# Fitting a nanobody to triosephosphate isomerase

A surface that mixes hydrophobic side chains, charges and exposed backbone poses a chemical problem: a binder must cover the nonpolar parts while replacing the hydrogen bonds that polar groups made with water. Here the surface belonged to triosephosphate isomerase from Commensalibacter, and the binder was a nanobody. Every structure and binding effect was computed rather than measured.

Target sequence: MVKPIIIGNWKMNGLTQEADHIVSSLLAYAEKNKDLAPTVICPPFTQLYHIGKHLKNTPFELGAQDCHVAEKGAYTGNISAAMLNDIGVKYVILGHSERRSEYKESNALINQKATAAQNANILPVVCIGETKEERESGQYKEVLAEQLKGSLPEHFVGLVAYEPIWAIGTGVTATNEEIAEVILFIREKLVAQYGENGKKTLILYGGSVKPNNVKDIFATSELGGVLVGGVSLIPEDFLQLLTIAQDFT

Starting nanobody: EVQLLESGGGEVQPGGSLRLSCAASGFTSSDWDESWYRQAPGKQREWVSVISDDGSTKYAESVKGRFTISRDNAKNTLYLQMSSLRAEDTAVYYCTSFTLGNGGYRLQRLYWGQGTLVTVKP

The two are predicted to dock like this:
Amino acid sequence: MVKPIIIGNWKMNGLTQEADHIVSSLLAYAEKNKDLAPTVICPPFTQLYHIGKHLKNTPFELGAQDCHVAEKGAYTGNISAAMLNDIGVKYVILGHSERRSEYKESNALINQKATAAQNANILPVVCIGETKEERESGQYKEVLAEQLKGSLPEHFVGLVAYEPIWAIGTGVTATNEEIAEVILFIREKLVAQYGENGKKTLILYGGSVKPNNVKDIFATSELGGVLVGGVSLIPEDFLQLLTIAQDFT
Amino acid sequence: EVQLLESGGGEVQPGGSLRLSCAASGFTSSDWDESWYRQAPGKQREWVSVISDDGSTKYAESVKGRFTISRDNAKNTLYLQMSSLRAEDTAVYYCTSFTLGNGGYRLQRLYWGQGTLVTVKP
Repeated sequence: MVKPIIIGNWKMNGLTQEADHIVSSLLAYAEKNKDLAPTVICPPFTQLYHIGKHLKNTPFELGAQDCHVAEKGAYTGNISAAMLNDIGVKYVILGHSERRSEYKESNALINQKATAAQNANILPVVCIGETKEERESGQYKEVLAEQLKGSLPEHFVGLVAYEPIWAIGTGVTATNEEIAEVILFIREKLVAQYGENGKKTLILYGGSVKPNNVKDIFATSELGGVLVGGVSLIPEDFLQLLTIAQDFT
Repeated sequence: EVQLLESGGGEVQPGGSLRLSCAASGFTSSDWDESWYRQAPGKQREWVSVISDDGSTKYAESVKGRFTISRDNAKNTLYLQMSSLRAEDTAVYYCTSFTLGNGGYRLQRLYWGQGTLVTVKP
């Protein structure tokens, strides 16, 4: 039985002192727990190099929260996948709902970013999710299918994170039945698009994930793990998630 | 350490054939998927073909019917047989090896070779 993967998305958080505290807690946990579930930490760009040095020779992996489509050049303020790879980043979150909504990132742009990430030896974590209105109108499966088709490269080696927008950061999560329905739908679409590789793609849930609900979420058929937001910034809660994942069989 | 080494590139006339090889070391390929990519001058790297751990294959539309991917697990070697070559096939060809998940307790991994140049002369 494969342990679920835990990806902690810090979002726009983590001044140096806070970052050091979280990382110190993770390192202490890893010294006492040798059979960790796969765990990725995604701090903001300003902390990647510093945290990456602390995570060296540990079981924790480093992720970024975005990358540009270009390898280099006159793109002031942007960070390329090549630059991320240079400092030890192995994962990148792409197409997060906050970027889709605030920056109007299209499926096509996210596809190009995922392609650039894979070309730079980085595994894209591509986010999809419907709005509350799309859910209530019954259009969510069509929306999700369009996001999958448009956002994923012709050959995809990354992960897909399902984050219903109405469940992100609100304390409200989808019911186990709603999660299971959508995860099976996503699996169906990945298999139709990629064949055998679509059967193996990890699918993550990224709604409001907490210690008190995560065991039931892990039990969802076809789910490979979770993408965690605010709880990833709270060492006590995040370590509880890791412990539950470690013990999940 | 996982290492991938491409070979078999060179110059060829239009309509000719080449076979590319990718020798792998540092892992056993029975549970891994493998792929070929190519990058033409001034263009983005593009996917060419994949062979899954169960032996199933898929091809980019631009190469279907002309290219064949295969793998020799005993030699830990990936092949790309290219035929009916065109000027548009001129590129550096890269092999990859990767896991997609369900790979036990390990995180997903993706590795790239250094590439081998194929030039189709006009």

Numbering is sequential along each chain, without an antibody scheme. Mutated residues are always the binder's, in its framework or binding loops (CDR1 to CDR3), and their contact partners are always the target's.

## Valine 50 to isoleucine, glycine 101 to serine

Val50 in CDR2 rested against target His155, and Gly101 in CDR3 grazed Lys200 and Leu202. When modeled, the two mutations appeared to impair binding severely. No reliable complex emerged to explain why, and the starting design remained the running best.

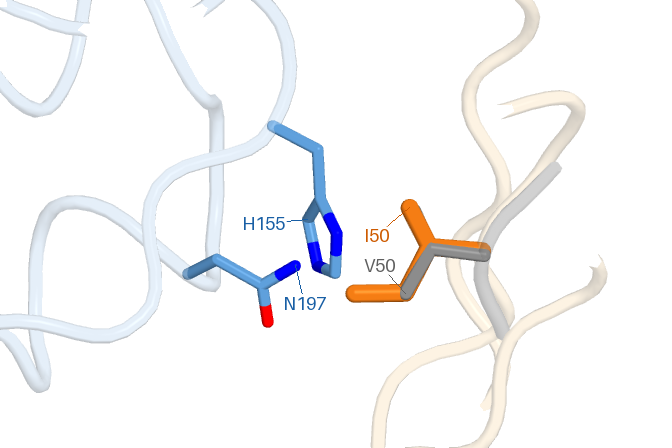
Valine 50 to isoleucine near target His155 and Asn197, with the old side chain gray, the new one orange and target residues blue. Only one of the repeated predictions is pictured each time, with dashes for its possible hydrogen bonds; only those that persist from model to model count as bonds in the text.

## Leucine 100 to histidine, glycine 101 to asparagine, asparagine 102 to glutamine, tyrosine 105 to phenylalanine

In CDR3, Leu100 lay against target Val157, Asn197 and Lys200, while Gly101 and Asn102 brushed the Lys200 region and Tyr105 brushed Pro38. Predicted binding was on par with that of the running best, which was retained. His100 hydrogen-bonded to the Lys200 backbone and Phe105 settled on Pro38, perhaps offsetting the packing lost with leucine.

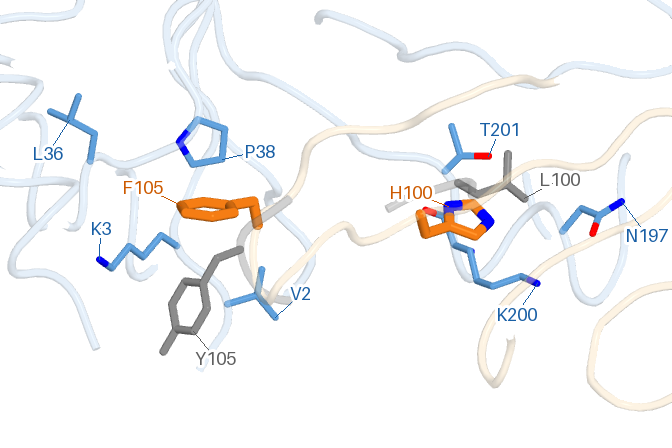
Leucine 100 to histidine and tyrosine 105 to phenylalanine, with target Pro38, Asn197 and Lys200.

## Serine 52 to glycine, aspartate 53 to serine, glycine 104 to alanine, arginine 109 to lysine

In CDR2, Ser52 touched target Glu196 and hydrogen-bonded to Asn197, while Asp53 formed a salt bridge with Lys200. In CDR3, Gly104 grazed Val2 and Arg109 paired with Glu61. These mutations hurt predicted binding and were dropped. Gly52 made no lasting contact and both salt bridges disappeared, losses that a hydrogen bond from Ser53 to Lys200 probably could not repay.

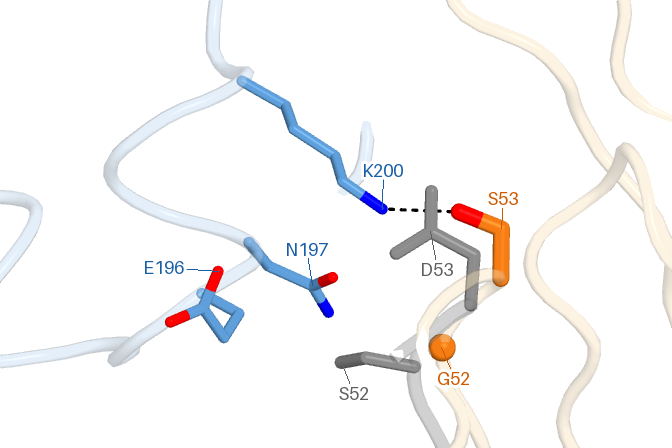
Serine 52 to glycine and aspartate 53 to serine, with target Glu196, Asn197 and Lys200.

## Aspartate 33 to tryptophan, leucine 110 to glutamine

Asp33 in CDR1 formed another salt bridge with target Lys200, and Leu110 in CDR3 contacted Gln118, Asn121 and Val157. Computed binding by this mutant trailed far behind that of the running best. No dependable complex was obtained, although exchanging a paired charge for a bulky ring may have contributed.

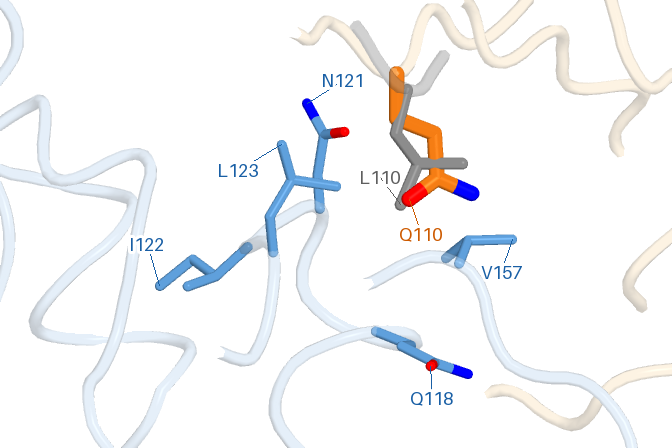
Leucine 110 to glutamine, with target Gln118, Asn121 and Val157.

## Lysine 58 to arginine

Lys58 in CDR2 donated a hydrogen bond to the backbone of target Gln193. With arginine present, modeled binding appeared enhanced, and this mutant became the running best. Arg58 hydrogen-bonded to His155 and the Glu154 backbone while lying against Tyr194. Because the charge was unchanged, the gain probably came from the flat guanidinium group, which donates hydrogen bonds in several directions. Binder Asn102 also gained a backbone hydrogen bond to target Lys200.

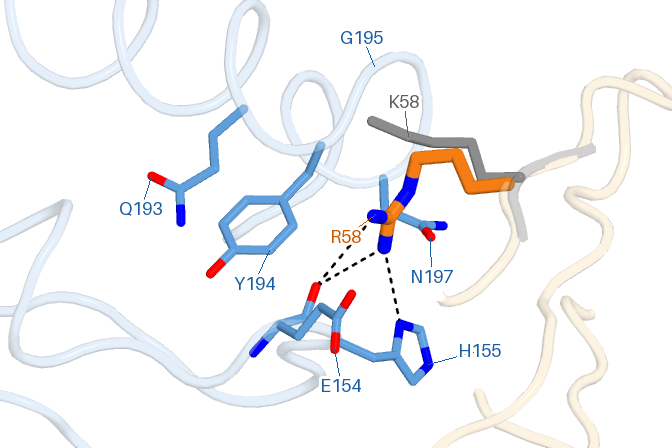
Lysine 58 to arginine, with target Glu154, His155, Gln193 and Tyr194.

## Asparagine 102 to threonine, arginine 109 to serine

Asn102 now hydrogen-bonded to the backbone of target Lys199 and Lys200, and Arg109 still paired with Glu61. In this mutant, predicted recognition was poorer than in the running best. Thr102 merely touched Lys200, and Ser109 found no stable partner. Either loss of polar contacts could have been responsible.

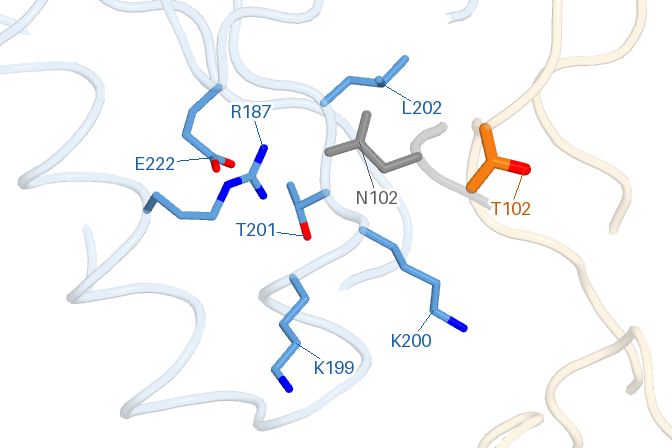
Asparagine 102 to threonine, with target Lys199, Lys200 and Leu202.

## Glycine 101 to serine

Gly101 shared a backbone hydrogen bond with target Lys200. Modeled alone, serine appeared to leave binding essentially unaffected and was not kept. That bond vanished, but binder Arg58 gained one to target Asn197, possibly in compensation. This shifted suspicion in the first mutant toward isoleucine 50.

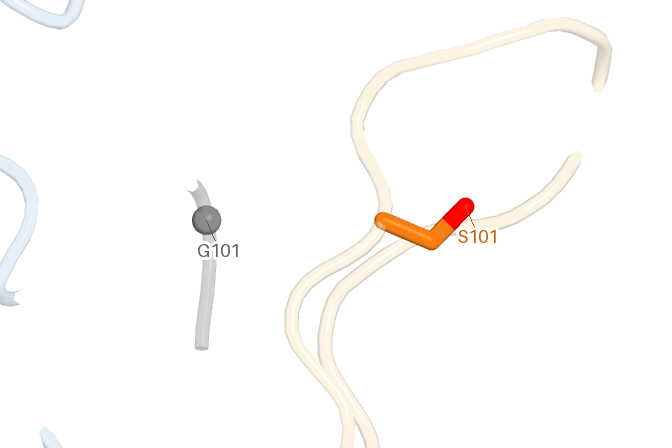
Glycine 101 to serine, with the old binder superimposed on the new pose and no target residue close enough to draw.

## Phenylalanine 98 to arginine, leucine 100 to tryptophan

Both CDR3 residues covered target Val157, and Phe98 also touched His155. The mutant's binding was predicted to be weaker than that of the running best. Arg98 reached the Val157 backbone but left His155, Trp100 made no lasting contact, and binder Asp33 lost its salt bridge. The longer side chains may have fitted this patch poorly.

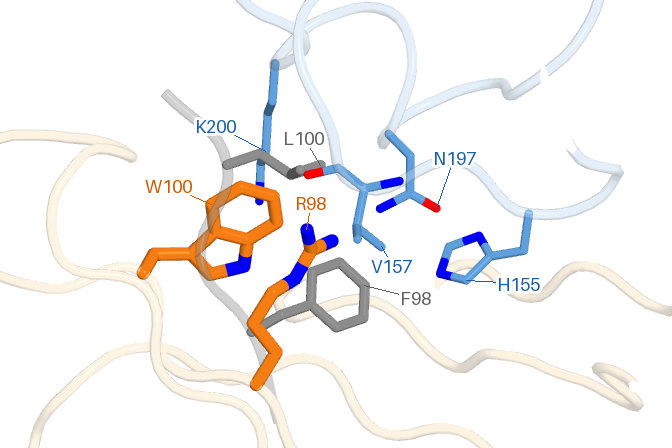
Phenylalanine 98 to arginine and leucine 100 to tryptophan, with target His155, Val157 and Lys200.

## Serine 52 to asparagine, glycine 103 to lysine

Ser52 engaged target Glu196 and Asn197, whereas Gly103 in CDR3 only skimmed Lys200. The mutations did not appreciably change predicted binding and were set aside. Asn52 reproduced the serine's contacts and Lys103 had no steady partner, which probably explained the tolerance.

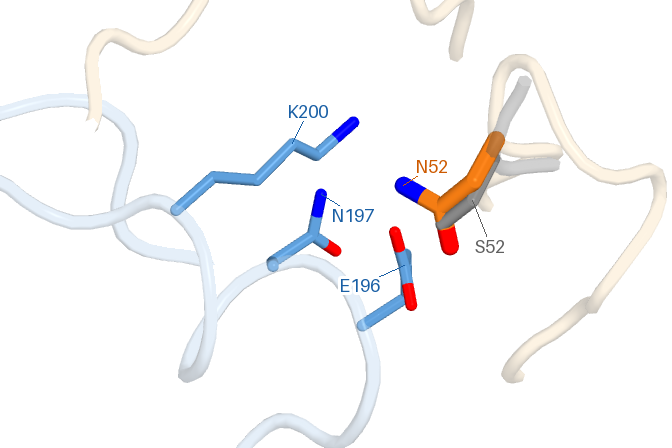
Serine 52 to asparagine, with target Glu196, Asn197 and Lys200.

## Leucine 110 to threonine

Leu110 touched target Gln118 and Val157, and its backbone hydrogen-bonded to Asn121. Computed binding by the mutant resembled that of the running best, which stayed unchanged. Thr110 kept only the backbone bond, suggesting that the leucine's packing was dispensable or offset by new hydrogen bonds elsewhere.

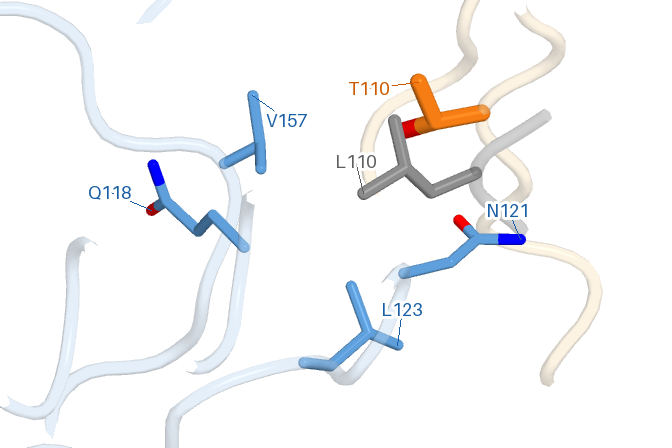
Leucine 110 to threonine, with target Gln118, Asn121 and Val157.

## Arginine 58 to glutamate, phenylalanine 98 to tryptophan, leucine 100 to isoleucine, arginine 109 to glutamine

Arg58 and Phe98 engaged target His155, Leu100 covered Val157, and Arg109 paired with Glu61. With these mutations present, modeled binding appeared greatly diminished. No trustworthy complex emerged. A negative charge near target Glu154 was one plausible cause, but its effect could not be isolated.

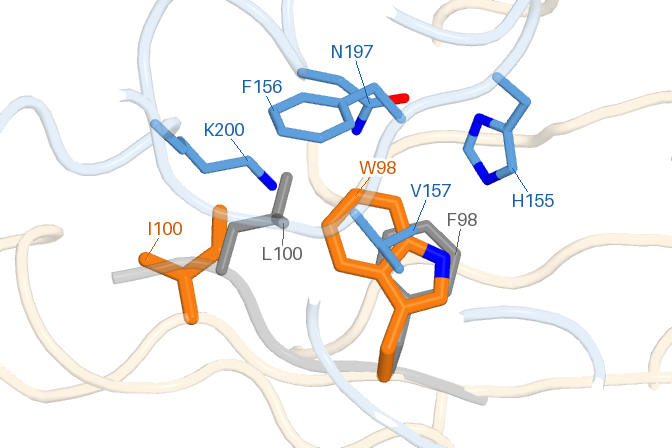
Leucine 100 to isoleucine and phenylalanine 98 to tryptophan, superimposed on the earlier design's pose beside target His155, Val157 and Lys200.

## Arginine 58 to tyrosine, phenylalanine 98 to tyrosine

Arg58 linked target Glu154, His155 and Tyr194, while Phe98 covered His155 and Val157. Predicted recognition was far poorer than in the running best. Tyr98 kept its packing and added a hydrogen bond to His155, but Tyr58 shifted to Gly195 and Glu196. Losing the arginine's network or burying a new hydroxyl may have been costly.

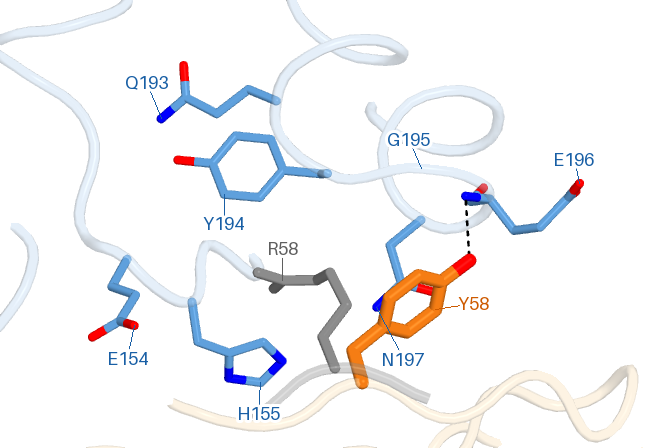
Arginine 58 to tyrosine, with target Glu154, His155, Tyr194 and Glu196.

## Valine 50 to leucine

Val50 sat against target His155. When modeled, leucine appeared to impair binding severely. It touched both His155 and Asn197, but binder Arg58 lost its hydrogen bond to His155. Together with the isoleucine mutant, this suggested that even one extra carbon crowded the site.

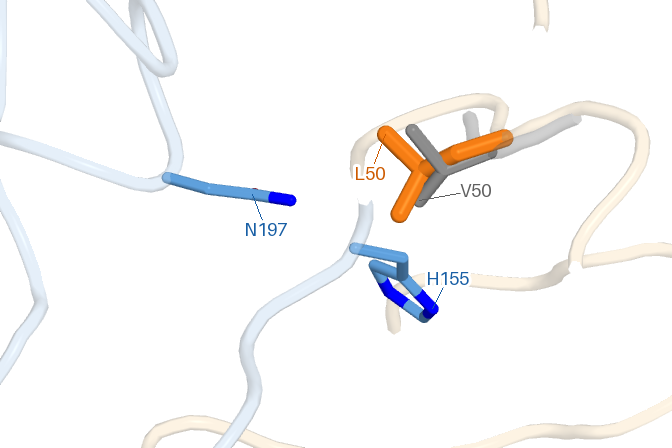
Valine 50 to leucine, with target His155 and Asn197.

## Glutamine 108 to proline, arginine 109 to serine

Gln108 in CDR3 touched target Leu123 and Leu159 and hydrogen-bonded to Tyr91 and the Val157 backbone. Arg109 paired with Glu61. Predicted binding was stronger than that of the running best, and both mutations were carried forward. Pro108 kept its backbone bond to Tyr91 and nestled against Tyr91, Leu123 and Leu159, while Ser109 only grazed Leu123. Binder Leu107 gained contacts with Ile5 and Val40. Proline's rigid, nonpolar ring plausibly suited these hydrophobic strands, since serine 109 had earlier accompanied a decline.

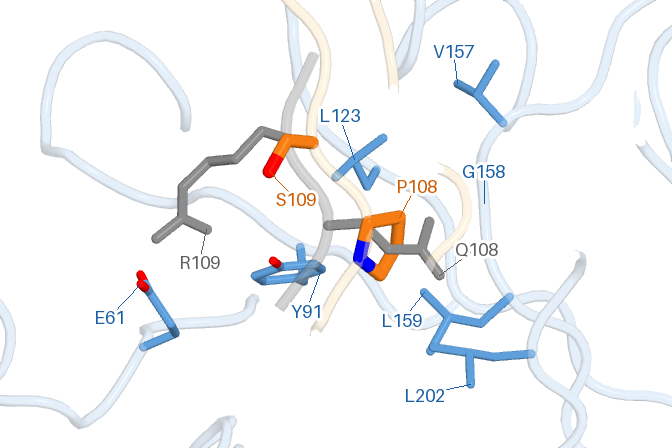
Glutamine 108 to proline and arginine 109 to serine, with target Glu61, Tyr91, Leu123 and Leu159.

## Serine 29 to phenylalanine, serine 52 to asparagine, asparagine 102 to leucine, glycine 103 to lysine

Ser29 in CDR1 had no stable partner, Ser52 engaged target Glu196 and Asn197, Asn102 contacted Lys199, Lys200 and Leu202, and Gly103 skimmed Lys200. The mutations helped predicted binding, giving a new running best. Leu102 kept the backbone bond to Lys200 and lay against Lys200 and Leu202, perhaps a better nonpolar match. Asn52 touched Glu196, and binder Arg58 gained a hydrogen bond to Asn197. Phe29 and Lys103 made no lasting contacts, but no single mutation could be credited.

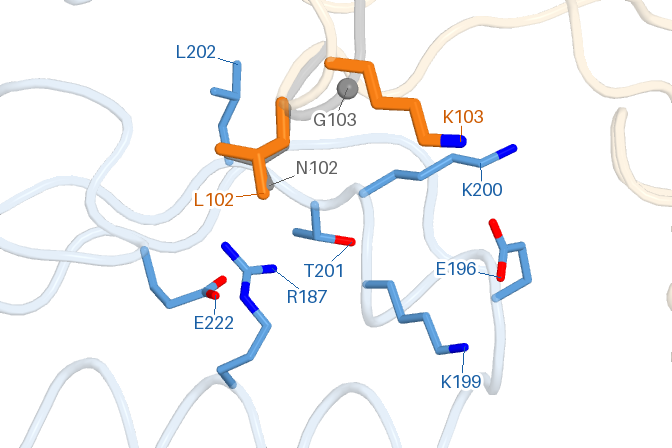
Asparagine 102 to leucine and glycine 103 to lysine, with target Lys199, Lys200 and Leu202.

## Asparagine 52 to tyrosine, phenylalanine 98 to tyrosine, leucine 102 to threonine, proline 108 to glutamine

Asn52 touched target Glu196, Phe98 covered His155, Val157 and Asn197, Leu102 held Lys200 and Leu202, and Pro108 occupied the Tyr91 patch. Computed binding fell far short of the running best. Both tyrosines found backbone hydrogen bonds, but Thr102 disengaged, Gln108 lost Tyr91, and binder Arg58 lost its bonds to His155 and Asn197. These losses probably outweighed the gains.

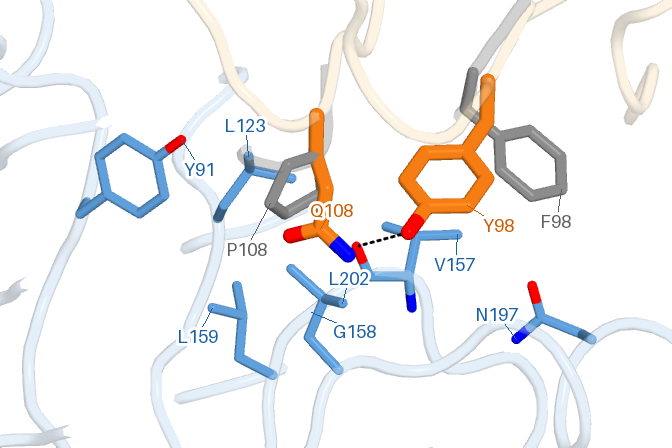
Proline 108 to glutamine and phenylalanine 98 to tyrosine, with target Tyr91, Leu123, Val157 and Leu159.

## What the predictions favored

The best design combined Phe29, Asn52, Arg58, Leu102, Lys103, Pro108 and Ser109. Its interface was confidently modeled, and its predicted binding far surpassed that of the starting nanobody.

Final nanobody: EVQLLESGGGEVQPGGSLRLSCAASGFTFSDWDESWYRQAPGKQREWVSVINDDGSTRYAESVKGRFTISRDNAKNTLYLQMSSLRAEDTAVYYCTSFTLGLKGYRLPSLYWGQGTLVTVKP

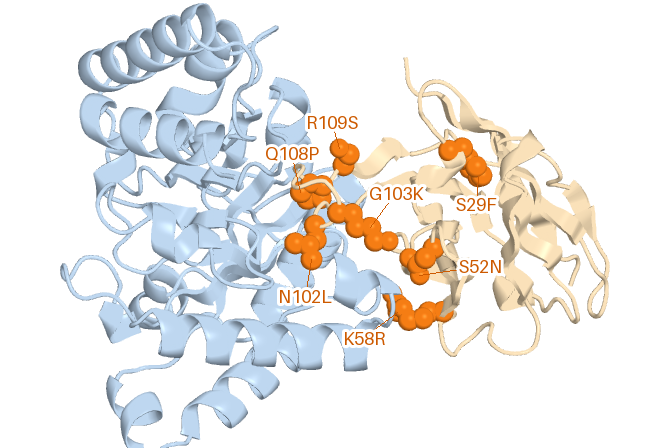
The final complex, with the target pale blue, the binder pale orange and side chains that differ from the start as orange spheres.

Around target His155, the predictions favored a binder with arginine at 58 for branching hydrogen bonds and compact valine at 50. Phenylalanine at 98 also seemed preferable, although it was never changed alone. Binder Asp33 and Asp53 supplied negative charge for target Lys200. Nonpolar binder residues covered the rest: Leu100 on target Val157, Leu102 on Leu202, and Leu107 and Pro108 on the strands around Tyr91.

The models tolerated serine or asparagine at binder position 52, threonine at 110 and, alongside Pro108, loss of the salt bridge at 109. They argued most directly against enlarging position 50. On evidence from combined mutations only, they also discouraged glutamate or tyrosine at 58, replacement of Phe98, threonine at 102, and removal of either aspartate facing target Lys200.